Reshaping a nanobody against a DUF5615 protein

The target was a DUF5615 domain-containing protein from the Bacteroidota/Chlorobiota group, possibly a single domain of a longer chain. The binding site combined a helical surface with a neighbouring loop and strand. All structures and binding effects described here came from calculation, and none from experiment.

Target sequence: MTVLLDHDVPHSLRSEFPEGCEVVTAGYQGWADLDDAELLSKAEEEFETFVTLDTSLVHQQNVAPHNLGVVVIDVHPIVPDALKRHMGKVNSALSLAAEEKKTVVVSEDGISLLPS

Starting nanobody, 126 residues: DVQLVESGGGLVQAGGSLRVSCAASGRTSLVLAMGWFRQAPGKEREFVAAILFYDGSTYYADSVKGRFTISRDSAKNTVYLQMNSLKPEDTAVYYCAAAVNVRESEIGSEEQYDYWGQGTQVTVSS

In silico complex, binder last:
């Protein structure tokens, strides 16, 4: 599975993804300065999934990709140790998002698959 | 689609034990939690137990805590309910349910679950 990490995702989370995942950051791709629509459009062309902390994407139907699974991590505080505690949920959400080509939200309370 | 088939129900004397099983088939990779509900004649269907697939957490109704154990065999996509110290009031149809979305604070709610089995009868005689 090919995974693009948004630039706001801590670099240390890369090691928490399953061994079968190819994980690339937006910074490494040279995409850190793209707006949301442009980033998602490029991600859809080259990756199966996109992971972000940007909860505003939940409400932005105008930029929703159709061939990209999106995982939004809505867990607080936004620090590596807190995020790592929820990686079991993130990895389950990643598989669901990739299969459905939809947005999946990970929260402290669980996992939600958003309608298209 | 996900299909759920319960098995293992039957007649047992009070104080006895019984294990019911739920086998999931179809798009089982979508399933993030499974649970058991039960319905006695003339009563509302009630929550019994649930297990989350992503961390193994288990939940129980107060009426069954300490007597019932939910477990999972992920290799077989099967969930079990081990029922010990059975009482006549445990007599019900036991339904297996599966969720493709999880809100942990609502794990005991029927609305949490997207797929349901047909049920298996458990009868506890005095």

Residues were numbered sequentially along each chain, without an antibody numbering scheme. On the target, the helical part of the site included Lys89, Ser92, Leu96, Glu99 and Glu100, while a loop containing Asp109 led into a strand bearing Ile111 and Leu113. The nanobody's CDR1 reached the acidic helix residues, CDR2 lay against Lys89 and Ile111, and CDR3 ran along the loop and strand. Each round changed the nanobody and was compared with the parent sequence, the best design up to that point.

Round 1 put phenylalanine in place of Tyr54 in CDR2 and glycine in place of Ser105 in CDR3. The pair came out far behind in the prediction. Tyr54 had rested against the target's Lys89 and Ile111, and Ser105 had hydrogen-bonded to its Asp109 through both backbone and side chain. Each swap removed a hydroxyl group, and the complex could no longer be modelled reliably, but the blame could not be divided between them.

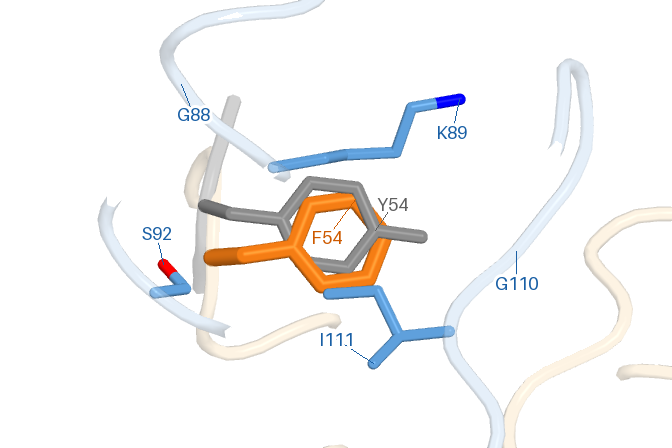
Phenylalanine in place of Tyr54 near the target's Lys89 and Ile111, with the old side chain gray, the new one orange and target residues blue. Each close-up shows one of several predicted models, with close polar atoms joined by dashes; the text goes by what most predictions agree on, which may be fewer bonds.

Round 2 tried phenylalanine in place of Leu30 in CDR1, for a predicted loss. Leucine had packed against the target's Glu100, whereas the ring met Leu96 instead. A hydrophobic partner would ordinarily suit phenylalanine, so its larger, flatter shape may have been the difficulty.

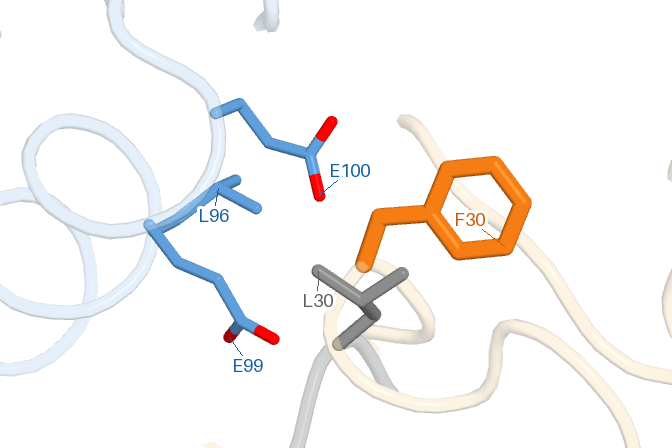
Phenylalanine in place of Leu30, with the target's Leu96, Glu99 and Glu100.

With isoleucine in place of Asn101 in CDR3, round 3 came out behind in the prediction. Both side chains lay against the target's Ser112 and Leu113, but only asparagine hydrogen-bonded to the backbone of Leu113. Isoleucine presumably kept bulk beside the strand with no polar bond to compensate for it.

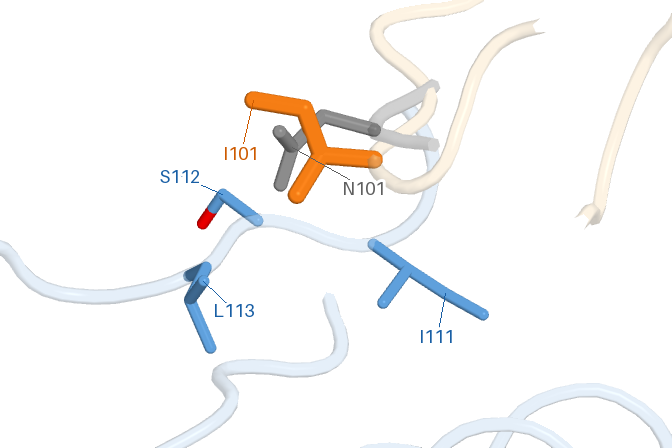
Isoleucine in place of Asn101, with the target's Ile111, Ser112 and Leu113.

In round 4, isoleucine in place of Leu32 in CDR1 left the prediction about level. Either residue packed against the target's Ile111, suggesting that this hydrophobic contact tolerated different branching at the same size. The parent sequence kept leucine.

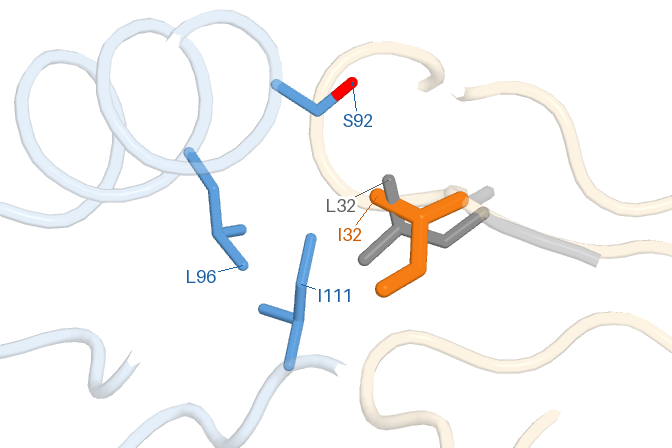
Isoleucine in place of Leu32, with the target's Ser92, Leu96 and Ile111.

Histidine in place of Arg27 in CDR1, the swap of round 5, made no real predicted difference. Arginine's salt bridges to the target's Glu99 and Glu100 gave way to a hydrogen bond with Glu100, and the nanobody's Asn101 stopped packing against Leu113. A polar partner for the acidic patch seemed to suffice without a full positive charge. Arginine stayed.

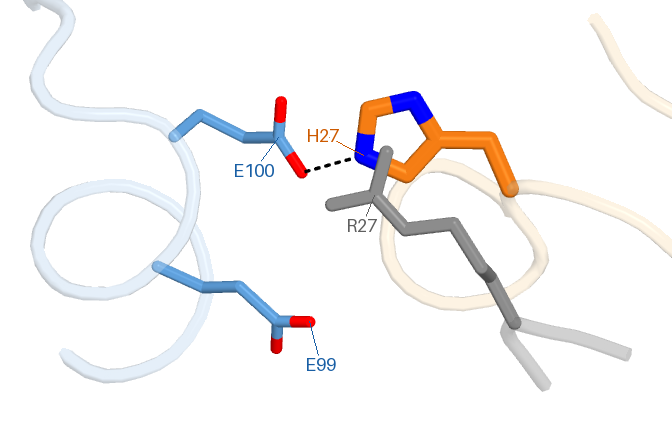
Histidine in place of Arg27, with the target's Glu99 and Glu100.

Round 6 placed glycine in place of Asn101 and yielded a predicted gain. Asparagine's contacts with the target's Ser112 and Leu113 vanished, leaving glycine just grazing Ile111, so the local contacts did not explain the improvement. Since isoleucine had done worse here, extra room or backbone freedom may have helped CDR3 settle along the strand. Gly101 entered the parent sequence, in which Leu30 now touched the target's Leu96 and Glu99 as well as Glu100.

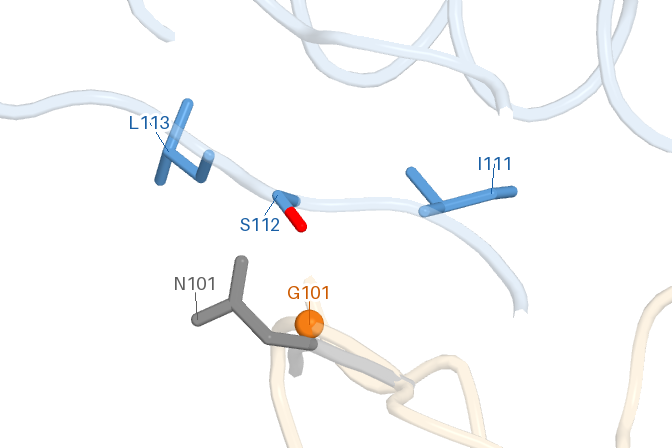
Glycine in place of Asn101, with the target's Ile111, Ser112 and Leu113.

Round 7 combined isoleucine in place of Leu30 with glycine in place of Tyr54, and the predicted loss was large. No dependable binding arrangement emerged. Removing the ring that had covered the target's Lys89 and Ile111 was chemically more drastic than rebranching the leucine on the helix, but this round alone could not separate the effects.

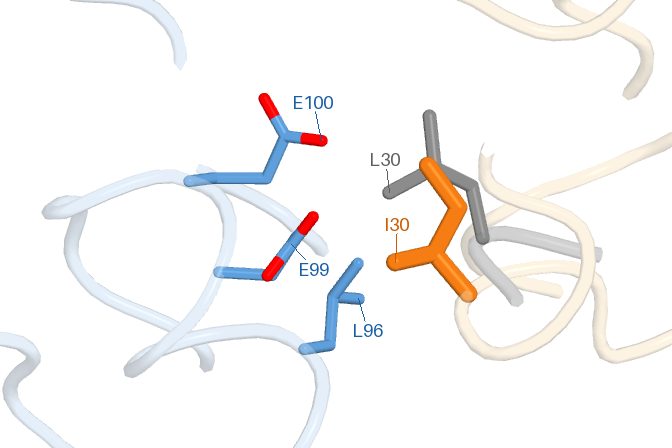
Isoleucine in place of Leu30, with the target's Leu96, Glu99 and Glu100.

In round 8, phenylalanine in place of Leu32 fell far behind in the prediction. The ring kept leucine's contact with the target's Ile111 and also reached Ser92 and Leu96. Touching more residues was no advantage. Given that isoleucine had been tolerated, the likely reading was a space between helix and strand that fitted a medium aliphatic side chain and was crowded by a ring.

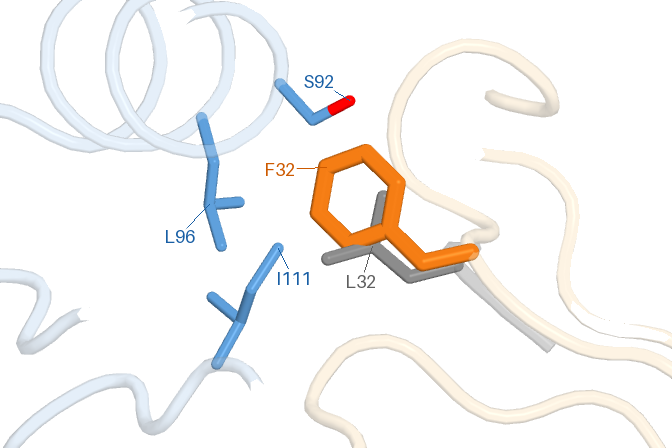
Phenylalanine in place of Leu32, with the target's Ser92, Leu96 and Ile111.

Round 9 introduced lysine in place of Phe53 in CDR2, with essentially no predicted change. Neither residue made lasting contact with the target, which probably explained why so large a chemical change mattered so little. The swap was not kept.

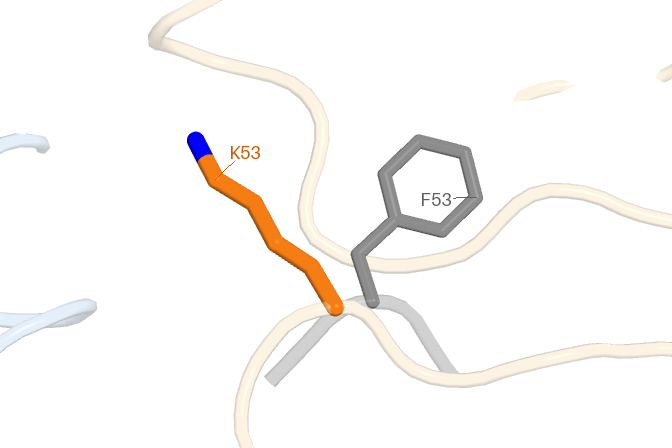
Lysine in place of Phe53, with no target residue close enough to be drawn.

Serine in place of Tyr54 gave a large predicted loss in round 10. Where tyrosine had packed on the target's Lys89 and Ile111, the model now found no convincing complex. This swap stood alone, showing that a hydroxyl on a short side chain could not substitute for tyrosine. The ring probably supplied a broad surface for the isoleucine and for lysine's hydrocarbon stem. Whether phenylalanine could do so remained open, as it had only been tried in a pair.

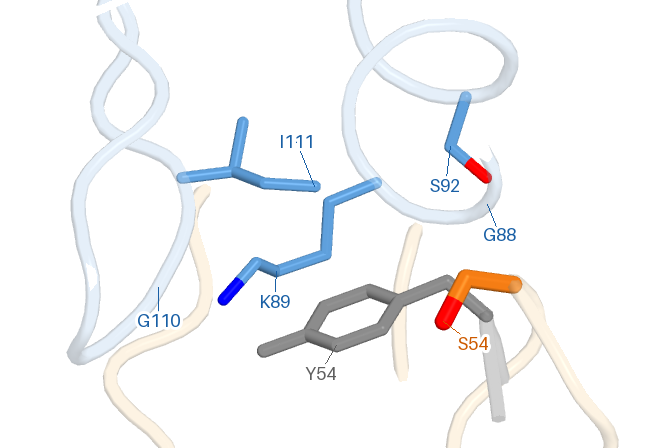
Serine in place of Tyr54, with target residues including Lys89, Ser92 and Ile111.

Round 11, with tryptophan in place of Leu30, came out behind in the prediction. Tryptophan retained packing on the target's Leu96 and Glu100, gave up Glu99, reached Leu113 and added a hydrogen bond to Glu100. Despite these additions it fared like phenylalanine, supporting the inference that aromatic bulk sat poorly against this part of the helix.

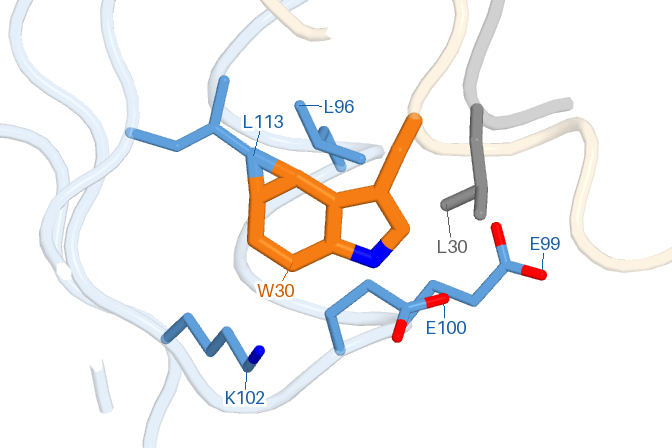
Tryptophan in place of Leu30, with target residues including Leu96, Glu99, Glu100 and Leu113.

Round 12 paired leucine in place of Gly101 with glycine in place of Ser105. A large predicted loss followed, with no trustworthy placement of the nanobody. Leucine restored bulk where glycine had only brushed the target's Ile111, while the other swap removed a hydroxyl that had bonded to Asp109. Either or both could have been responsible.

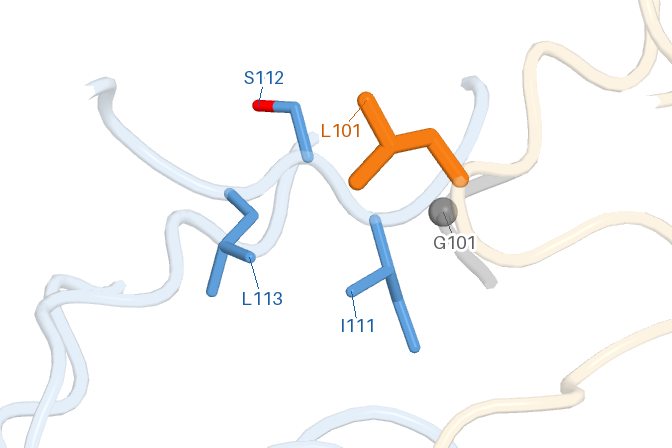
Leucine in place of Gly101, with the target's Ile111, Ser112 and Leu113.

For round 13, aspartate in place of Glu104 in CDR3 put the design far behind in the prediction. Glu104 had hydrogen-bonded through its backbone to the target's Asp109 and packed against Asp109 and Gly110. With aspartate, the binding arrangement became uncertain. The charge was the same, so length seemed to matter: the shorter side chain may have held its carboxylate too near the backbone or the target's acidic loop.

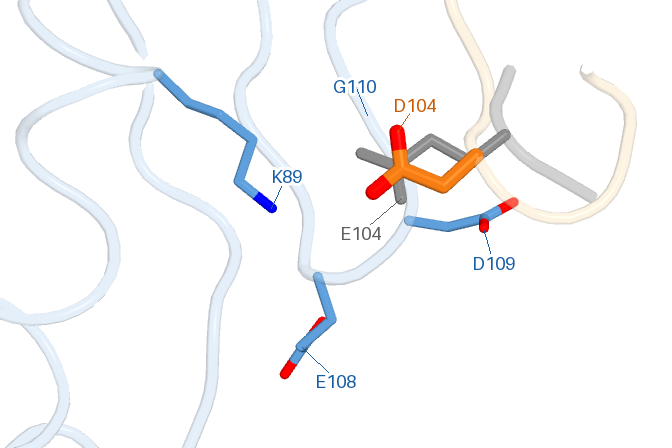
Aspartate in place of Glu104, with the target's Lys89, Glu108, Asp109 and Gly110.

Round 14 tested asparagine in place of Ser105, and the result was a predicted loss. Serine's hydrogen bonds to the target's Asp109 disappeared, and asparagine found no stable contact. The neighbouring Glu104 also lost a backbone hydrogen bond to Asp109, although the nanobody's Val100 gained packing on the target's Leu113. A small hydroxyl apparently fitted this carboxylate better than a longer amide did.

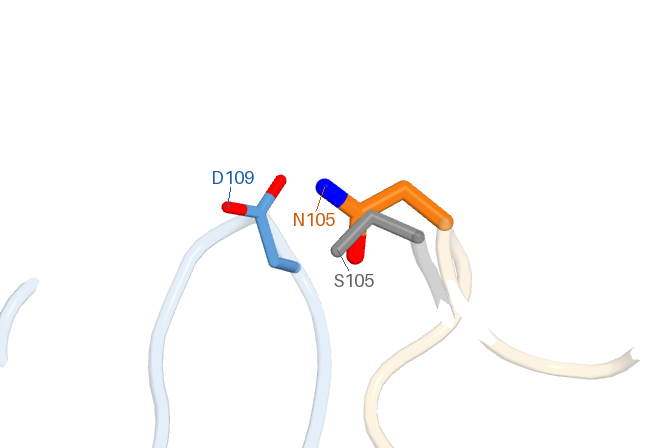
Asparagine in place of Ser105, with the target's Asp109.

In round 15, serine in place of Arg103 in CDR3 came out ahead in the prediction. Despite its complementary charge, arginine had made only marginal contact with the target's Asp109, whereas serine hydrogen-bonded to it. A short donor close to the backbone was probably better placed than a long, flexible cation. Ser103 joined the parent sequence.

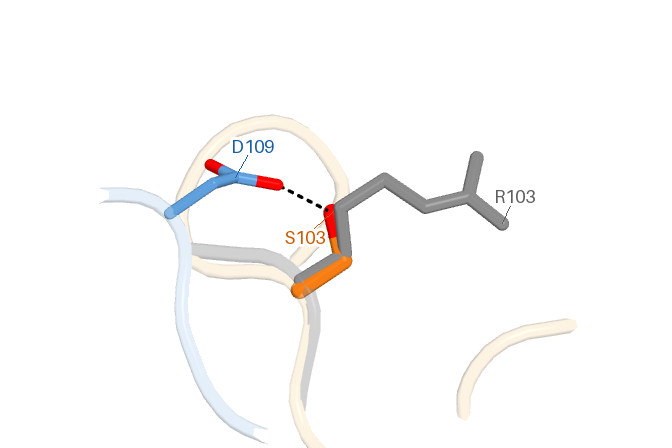
Serine in place of Arg103, with the target's Asp109.

Round 16 brought together isoleucine in place of Leu30 and proline in place of the nanobody's Glu110 in CDR3, for a predicted gain. Isoleucine kept the packing on the target's Leu96 and Glu99 but no longer touched Glu100. Position 110 had no persistent target contact before or after. Proline might have stiffened CDR3, or isoleucine might have fitted the helix more neatly, but neither was tested alone. Both were carried forward, and the result pointed to the tyrosine's removal as the likelier problem in round 7.

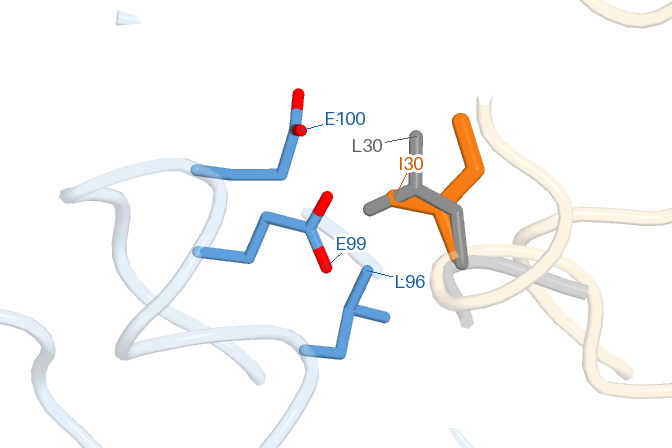
Isoleucine in place of Leu30, with the target's Leu96, Glu99 and Glu100.

Round 17 tried aspartate in place of Glu104 on this updated parent sequence, and the predicted loss was again large. This time contacts could be read: aspartate kept the backbone-to-backbone hydrogen bond and the packing with the target's Asp109, but lost glutamate's additional backbone hydrogen bond to that residue. The shorter side chain may have disturbed the loop's alignment, though the visible change was modest for such a setback.

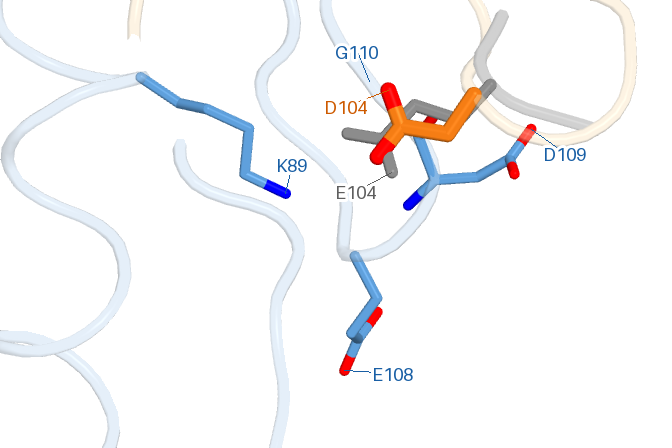
Aspartate in place of Glu104, with the target's Lys89, Glu108, Asp109 and Gly110.

The best design was therefore that of round 16, differing from the start by Ile30, Gly101, Ser103 and Pro110. It came out far ahead of the starting nanobody in the prediction, with a confidently modelled interface.

Final sequence: DVQLVESGGGLVQAGGSLRVSCAASGRTSIVLAMGWFRQAPGKEREFVAAILFYDGSTYYADSVKGRFTISRDSAKNTVYLQMNSLKPEDTAVYYCAAAVGVSESEIGSPEQYDYWGQGTQVTVSS

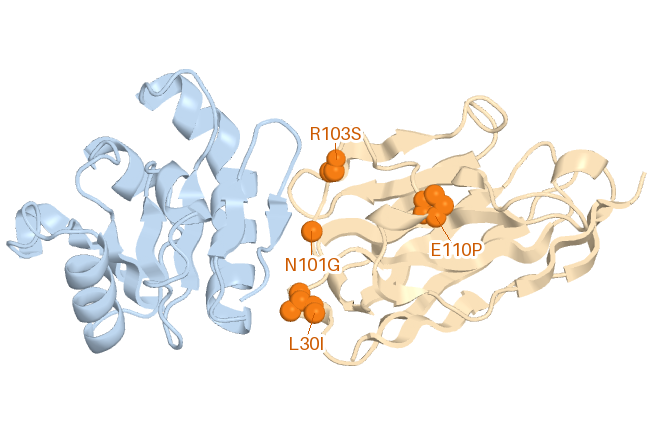
The whole final complex, with the target pale blue, the nanobody pale orange and side chains that differ from the start as orange spheres.

Along the target's loop and strand, the predictions favored a CDR3 that bound largely through its backbone and short polar side chains. The nanobody's Val102 paired with the backbone of the target's Ile111, while Ser103, Glu104 and Ser105 hydrogen-bonded to Asp109. They favored serine at 103 and 105, glutamate at 104 and glycine at 101, and disfavored isoleucine at 101, aspartate at 104 and asparagine at 105.

Elsewhere, the predictions favored keeping the nanobody's Tyr54 against the target's Lys89 and Ile111, with medium aliphatic residues at 30, against Leu96 and Glu99, and at 32, against Ile111. The target's acidic helix residues were met by Ser29 and by a polar partner at 27, where arginine and histidine performed alike. Proline at 110 was supported only together with Ile30. The changes to avoid here were shrinking Tyr54 and placing aromatic rings at 30 or 32, even when those rings reached more of the target.